# Fitting a nanobody to a helical face of ClpS

This site on the ATP-dependent Clp protease adaptor ClpS from Planctomycetota poses a mixed chemical problem. Its helices display a phenylalanine and several valines among glutamates, histidines and a lysine, so a binder has to cover nonpolar surface while accommodating the polar groups beside it.

The target sequence is: MTTREPEIEHASSGSENATATATRPAPPRLDRLPPYKVLLHNDDVNEVGHVVASIVELTPLRKEEAFHRTVEAHETGVSLILVTHKERAELYRDQFRTKRLSVSIEPGE

The starting nanobody (VHH) is: EVQLVESGGGLVQPGGSLRLSCAASGFTFSDYFMSWVRQAPGKGLEWIGTIFDSGDTEYNPSLKSLVTISRDNSKNTLYLQMNSLRAEDTATYYCAAYYFGDSGGRFSWMTYWGQGTTVTVSS

Here is the predicted structure of the unmutated complex.
Amino acid sequence: MTTREPEIEHASSGSENATATATRPAPPRLDRLPPYKVLLHNDDVNEVGHVVASIVELTPLRKEEAFHRTVEAHETGVSLILVTHKERAELYRDQFRTKRLSVSIEPGE
Amino acid sequence: EVQLVESGGGLVQPGGSLRLSCAASGFTFSDYFMSWVRQAPGKGLEWIGTIFDSGDTEYNPSLKSLVTISRDNSKNTLYLQMNSLRAEDTATYYCAAYYFGDSGGRFSWMTYWGQGTTVTVSS
């Protein structure tokens, strides 16, 4: 049982892309934007402190959770940092890249 | 000025137990995350576990059943209890201290390492 819901950080209007009406295969969805996973990959180059500080700087995670995610990535190869909507996940990926960290995103279903 | 000094290493038989200590000075011990990390000959560093400033612990899942980390803030000492030792546990064991600073959204991380204590598990 999780105590945390996926965060919706901005209101999504009923139209995500008005220019796509002629090419859309289905009616607009009434759901929230689809979730995307932000995944931290193992990094043998960067020190633990740099990784932890980057996570705390860029995300709402606190230092203890950031430390857990850093160690998890080292031990298992990958750690899920958070789930968010596509545009925010893409921003996170780009921000982590500026920190020289290996982060990928993928759809969360 | 910061010092971390590990002790308690030595030669031990397979199946034996050993308790390592790490004496800390030069900083406010209770404010730091403290970890044990080891390095077997010819290998990279392997994280054993961490005890947070809150007292909560996290362990490397592969070692969790064999080790216990504790701290005594009144003595500025970190401990590692190891049980059922095997030859593959032969390594140099280091304590590490981590400080995370947050000053108005400016984050810093400080890391200090001990010199290590050598554990040899040999039949």

All structures and binding effects here come from a model's assessment of the interface, not from measurement. Numbering is sequential along each chain and follows no antibody scheme.

At the start, binder residues F33, T50, F52, Y98 and W109 surround the target's F67, while F100 and F107 meet its V56. On the polar side, binder D53, E58 and N60 pair with target K63, H68 and E75, respectively. Each candidate is made from and compared with the parent, meaning the best design so far.

## CDR3 beside the target's F67

The first candidate, W109I, is predicted to diminish binding sharply. In the parent, this CDR3 tryptophan lies against target G49, V52 and F67. With isoleucine, the model cannot place the nanobody reliably, so there are no new contacts to explain the loss.

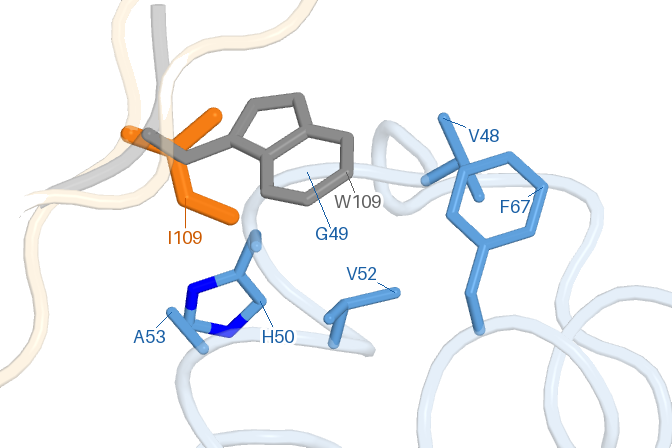
W109I near target V48, G49, H50, V52, A53 and F67, with the old side chain gray, the new one orange and target residues blue. These views use one predicted model apiece and draw its polar contacts as dashes; the description keeps to bonds found in a majority of the models.

Y98R is computed to be strongly unfavorable. The binder's tyrosine rests against target F67, and the arginine variant has no dependable pose. Trading an aromatic ring for a positive charge probably suits this nonpolar spot poorly.

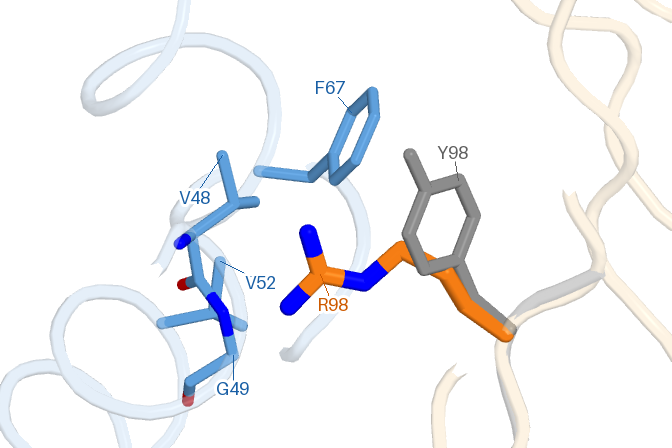
Y98R laid onto the parent's pose, with target V48, G49, V52 and F67.

## CDR2 against H68 and F67

E58S ranks higher and becomes the parent. Glutamate both leans on target H68 and hydrogen-bonds to it, whereas serine keeps just the hydrogen bond. Binder Y98 also gains contact with target V48. A shorter, neutral side chain may let the surfaces settle together while still satisfying the histidine.

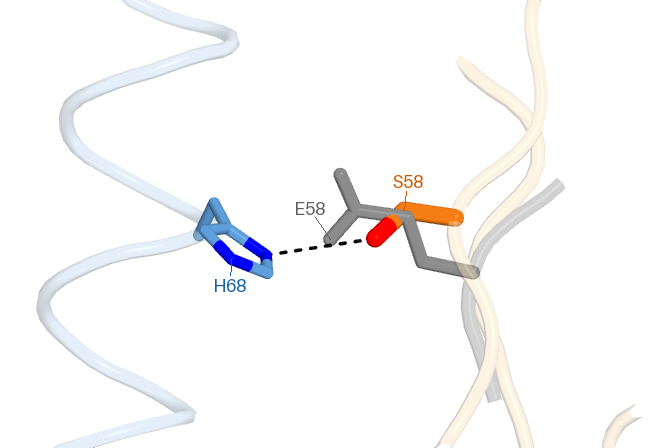
E58S beside target H68.

With T50S, the nanobody is a far poorer predicted binder. Threonine sits against target F67, but serine, lacking the methyl group, only grazes it. Elsewhere, binder F33 loses target E64, binder Y98 loses target V48, and W109 trades target H50 for V48, V52 and F67. That methyl seems to help set the arrangement of the wider interface.

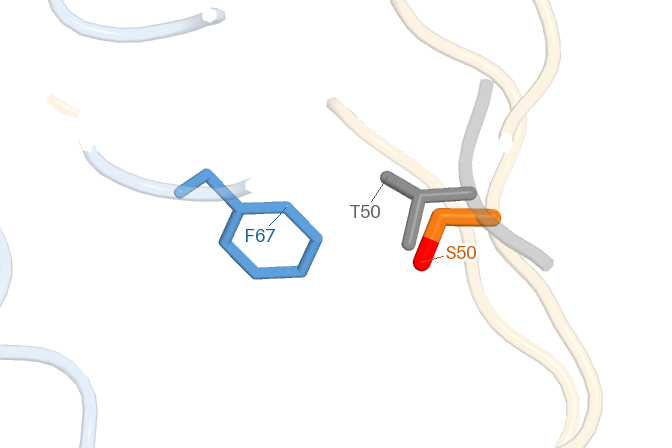
T50S beside target F67.

## The ring contacts from E47 to F67

W109L ranks far lower. In the parent carrying S58, the tryptophan lies across target E47, G49, H50 and A53, a different footprint from the starting one. Leucine yields no trustworthy complex, which suggests that hydrophobicity alone is not enough here.

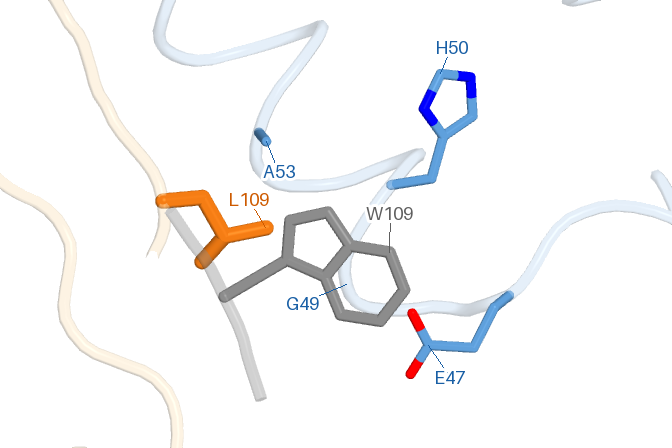
W109L with target E47, G49, H50 and A53.

F33Y, in CDR1, makes the nanobody much less likely to bind, by the model. Phenylalanine touches target K63, E64 and F67, while tyrosine keeps K63 and F67 but loses E64. The only addition is a hydroxyl, so the site may lack room or a polar partner at the ring's tip.

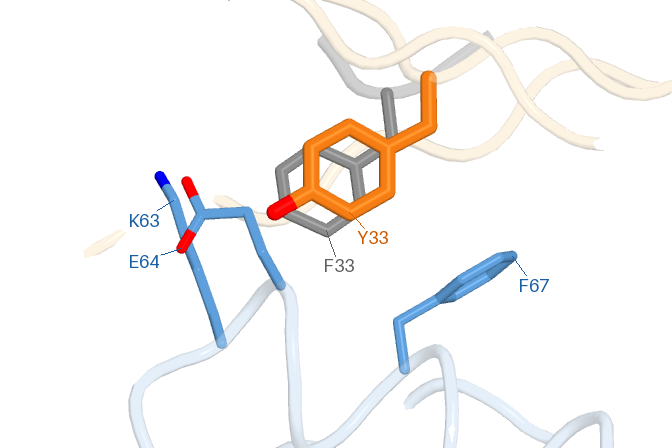
F33Y among target K63, E64 and F67.

W109I, now made on the S58 parent, is computed to be highly unfavorable. The indole that covers target E47, G49, H50 and A53 is gone, and no reliable pose emerges. The change in CDR2 does not make isoleucine acceptable.

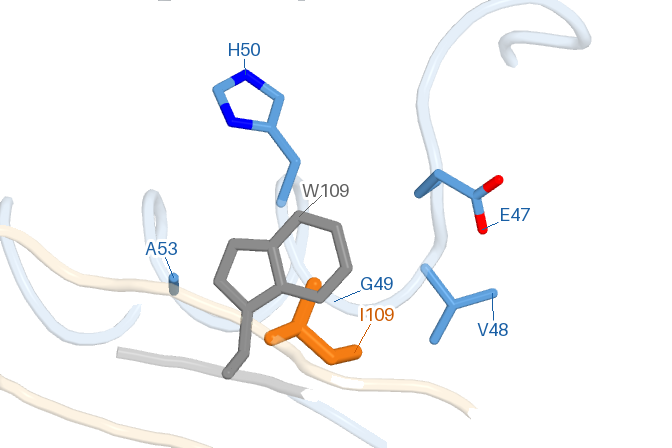
W109I laid onto the parent's pose, with target E47, V48, G49, H50 and A53.

In CDR2, F52H is predicted to diminish binding greatly. The phenyl ring lies against target E64 and F67, and the histidine variant cannot be placed with confidence. Histidine is also aromatic, but it is smaller and more polar, and is presumably a worse neighbor for the target's ring.

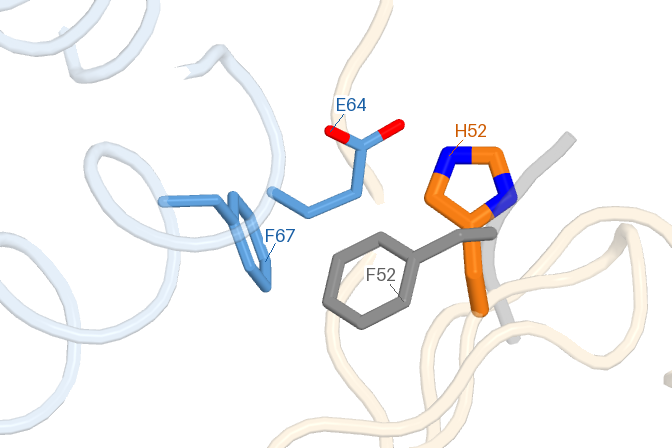
F52H next to target E64 and F67.

F33Q gives a much poorer predicted binder. The parent's ring spans target K63, E64 and F67, whereas glutamine leaves the binding mode uncertain. Although some of those neighbors are charged, the useful contact is probably with their hydrocarbon stems, which an amide would cover poorly.

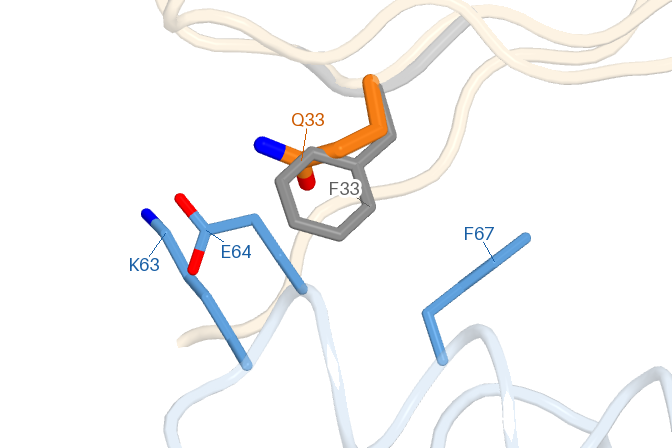
F33Q laid onto the parent's pose, with target K63, E64 and F67.

F33L ranks far below the parent. Leucine keeps the nonpolar character but finds no convincing arrangement against target K63, E64 and F67. Taken with tyrosine and glutamine, this suggests that binder position 33 needs a side chain that is both flat and wholly nonpolar.

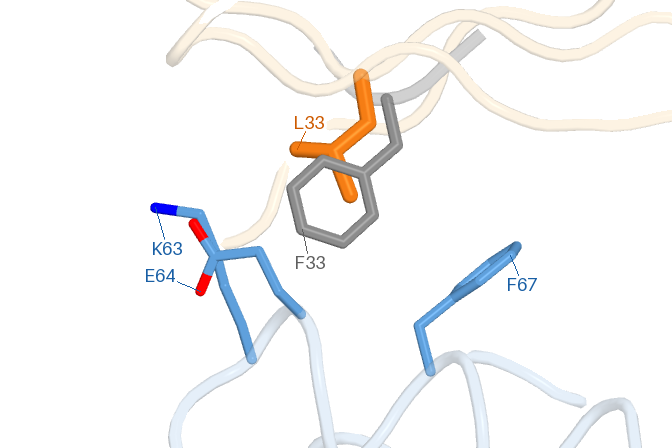
F33L with target K63, E64 and F67.

## Around the target's K63

The CDR3 mutation F100Y is computed to be very unfavorable. In the parent, F100 contacts target G49, V52, K63 and F67, with a backbone hydrogen bond to K63. Tyrosine touches V52, V56 and K63, giving up G49, F67 and that bond. Binder Y98 also loses target V48, and W109 moves from target H50 toward V48, V52 and F67. The hydroxyl appears to push the ring out of its nonpolar seat.

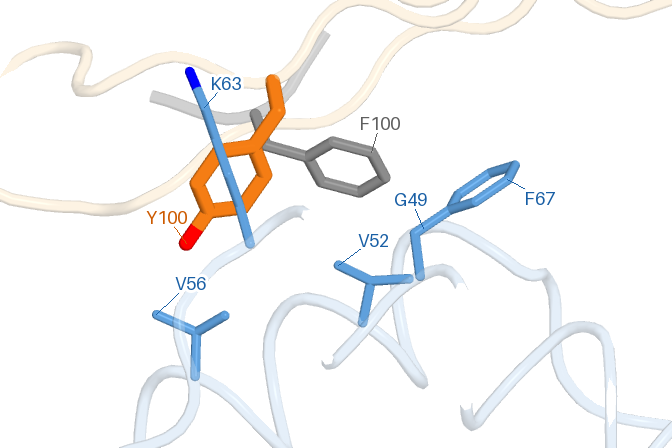
F100Y among target G49, V52, V56, K63 and F67.

By the model, F100S is far less likely to bind. Serine is too short to reach across target G49, V52, K63 and F67 as the ring does, and the model settles on no clear pose. Both mutations at this position point to a preference for a large hydrophobe without a polar tip.

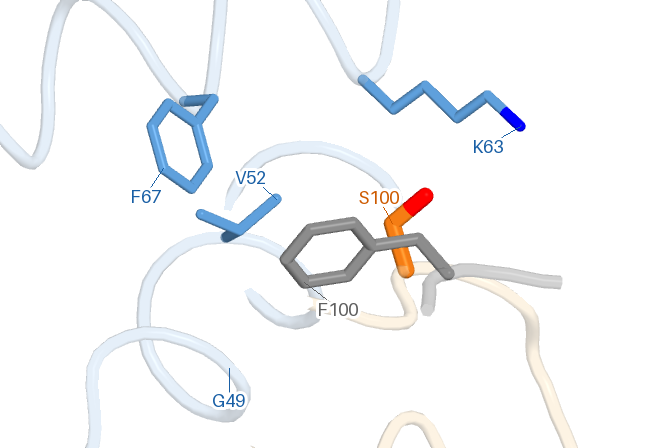
F100S laid onto the parent's pose, with target G49, V52, K63 and F67.

D53G, in CDR2, ranks lower. Aspartate forms a salt bridge with target K63, although it also sits near the negative charge of E64. Glycine makes no lasting contact, and the nanobody shifts on the target. The salt bridge seems to outweigh the repulsion, though added backbone flexibility could also contribute.

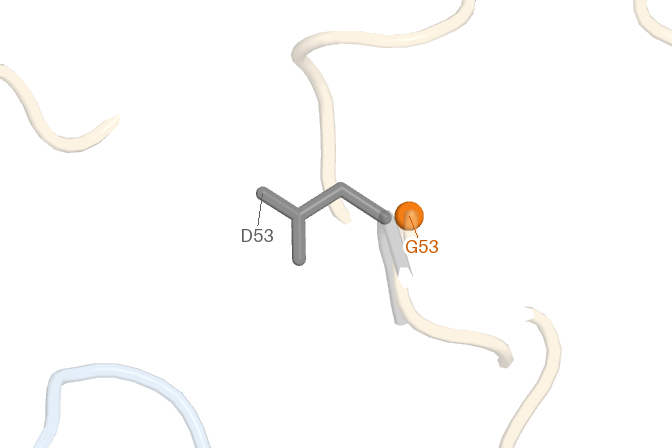
D53G, with the old binder laid onto the new pose and no target residue close enough to draw.

## CDR3 along the helix from G49 to E57

F107V is predicted to boost binding, and it joins E58S in the parent. Phenylalanine touches target A53 and V56. Valine keeps those contacts and adds E57, including a backbone hydrogen bond. The compact side chain plausibly lets the loop approach the helix more closely while still covering its nonpolar surface.

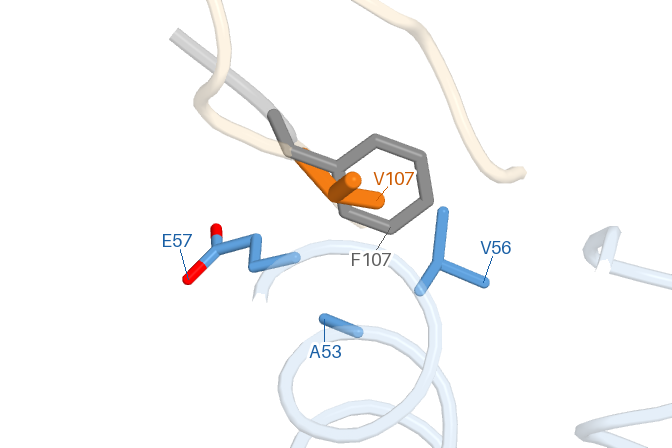
F107V beside target A53, V56 and E57.

W109S ranks about level with the new parent, so tryptophan stays. The indole covers target E47, G49, H50 and A53, while serine touches only G49. The contacts do not explain why losing so much costs so little. A small polar residue may avoid the awkward fit of isoleucine or leucine, but the parent has also changed since those candidates.

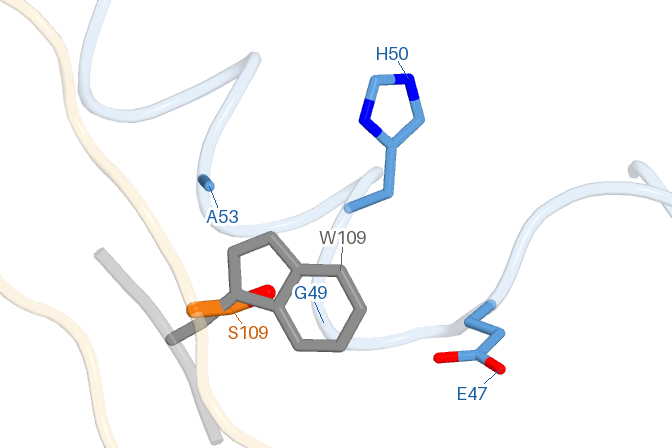
W109S with target E47, G49, H50 and A53.

## The surface around V48 and F67

S35L, in CDR1, is computed to be unfavorable. Serine only brushes target F67, and leucine makes fuller contact with it. The added contact does not account for the result, though the larger side chain might crowd the binder residues already gathered around that ring.

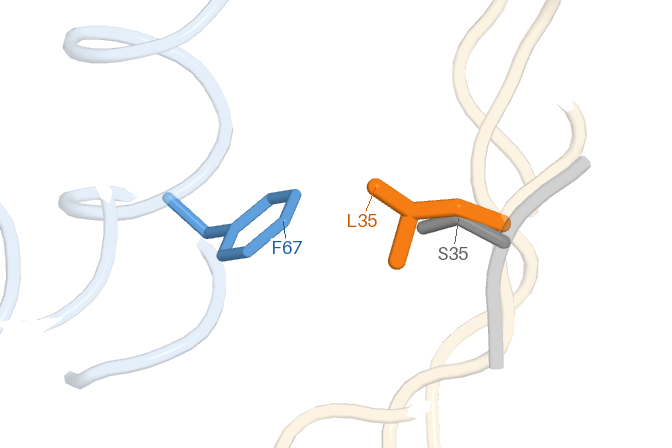
S35L beside target F67.

W109M produces a far poorer predicted binder. Tryptophan's coverage of target E47, G49, H50 and A53 gives way to an uncertain pose. Since serine is tolerated on this same parent, losing the indole cannot be the whole cause. Medium-sized hydrophobes may disturb the loop in a way that serine does not.

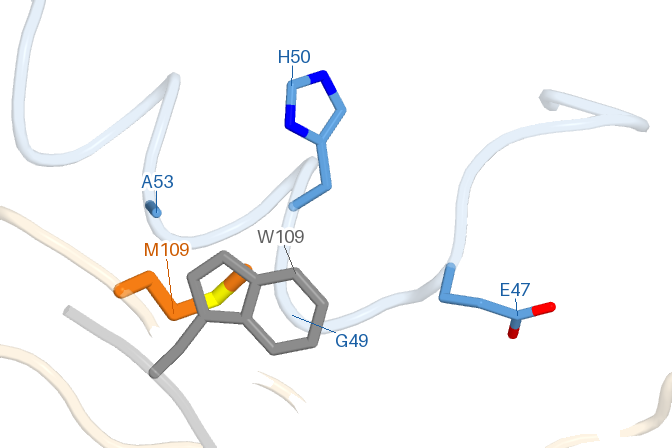
W109M with target E47, G49, H50 and A53.

Y98K is predicted to diminish binding severely. Tyrosine lies against target V48 and F67, and the lysine variant has no well-defined placement. As with arginine, the likely problem is a flexible, charged chain where a ring used to meet nonpolar surface.

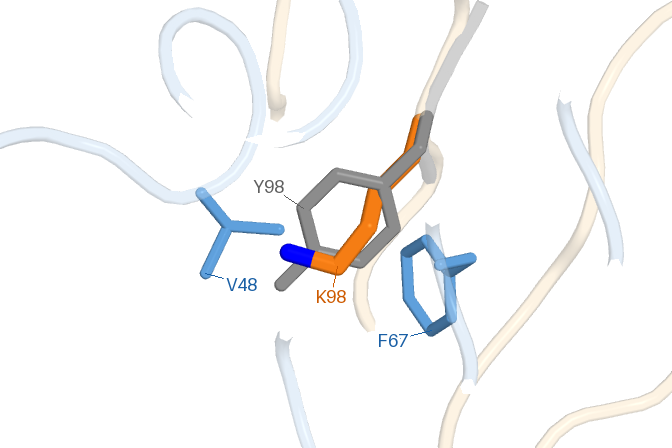
Y98K laid onto the parent's pose, with target V48 and F67.

Y98F ranks higher and is carried forward. Phenylalanine retains the contacts with target V48 and F67, and the binder's framework residue W47 gains contact with target E75. The ring appears to be the useful part of tyrosine here, and dropping the hydroxyl may lower the cost of burying it.

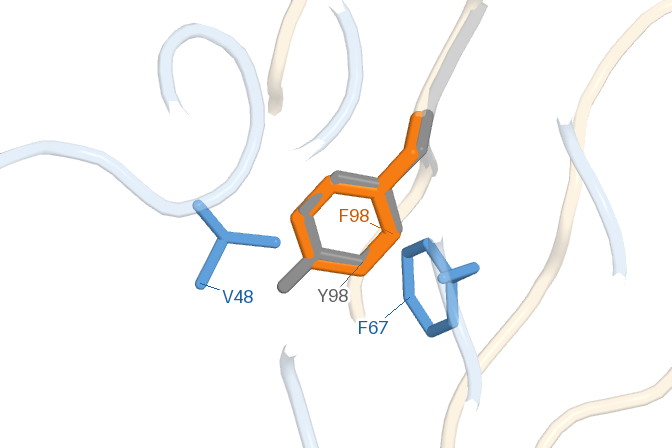
Y98F beside target V48 and F67.

## What this face of ClpS wants

The best design overall is E58S+Y98F+F107V, a far better predicted binder than the starting nanobody, with a confidently modelled interface.

Its sequence is: EVQLVESGGGLVQPGGSLRLSCAASGFTFSDYFMSWVRQAPGKGLEWIGTIFDSGDTSYNPSLKSLVTISRDNSKNTLYLQMNSLRAEDTATYYCAAFYFGDSGGRVSWMTYWGQGTTVTVSS

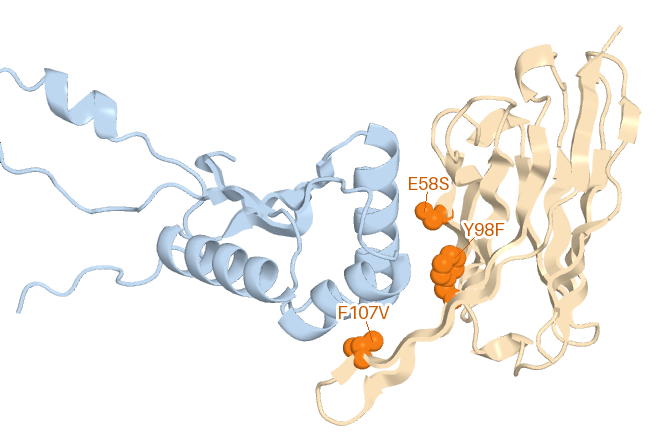
The whole final complex, with the target pale blue, the binder pale orange and the side chains changed by E58S+Y98F+F107V as orange spheres.

The predictions favor a nonpolar, largely aromatic enclosure for the target's F67. It is built from phenylalanines at binder positions 33, 52, 98 and 100, together with W47 and the methyl-bearing T50. They disfavor ring hydroxyls at 33, 98 and 100, positive charge at 98, and the smaller or more polar replacements tried at 33, 50, 52 and 100. More bulk is not automatically useful, since serine ranks above leucine at 35.

Around that core, the model prefers compact side chains and matched polar partners. Binder S58 hydrogen-bonds to target H68, and D53 forms a salt bridge with target K63. Binder V107 covers target A53 and V56 while allowing a backbone hydrogen bond to E57. The framework's W47 and N60 hydrogen-bond to target E75, and binder E46 sits near that like charge, but none of these framework positions is tested by mutation.

At binder position 109, the predictions support tryptophan, with serine about equal in the one background tried. Isoleucine, leucine and methionine are the side chains to avoid there.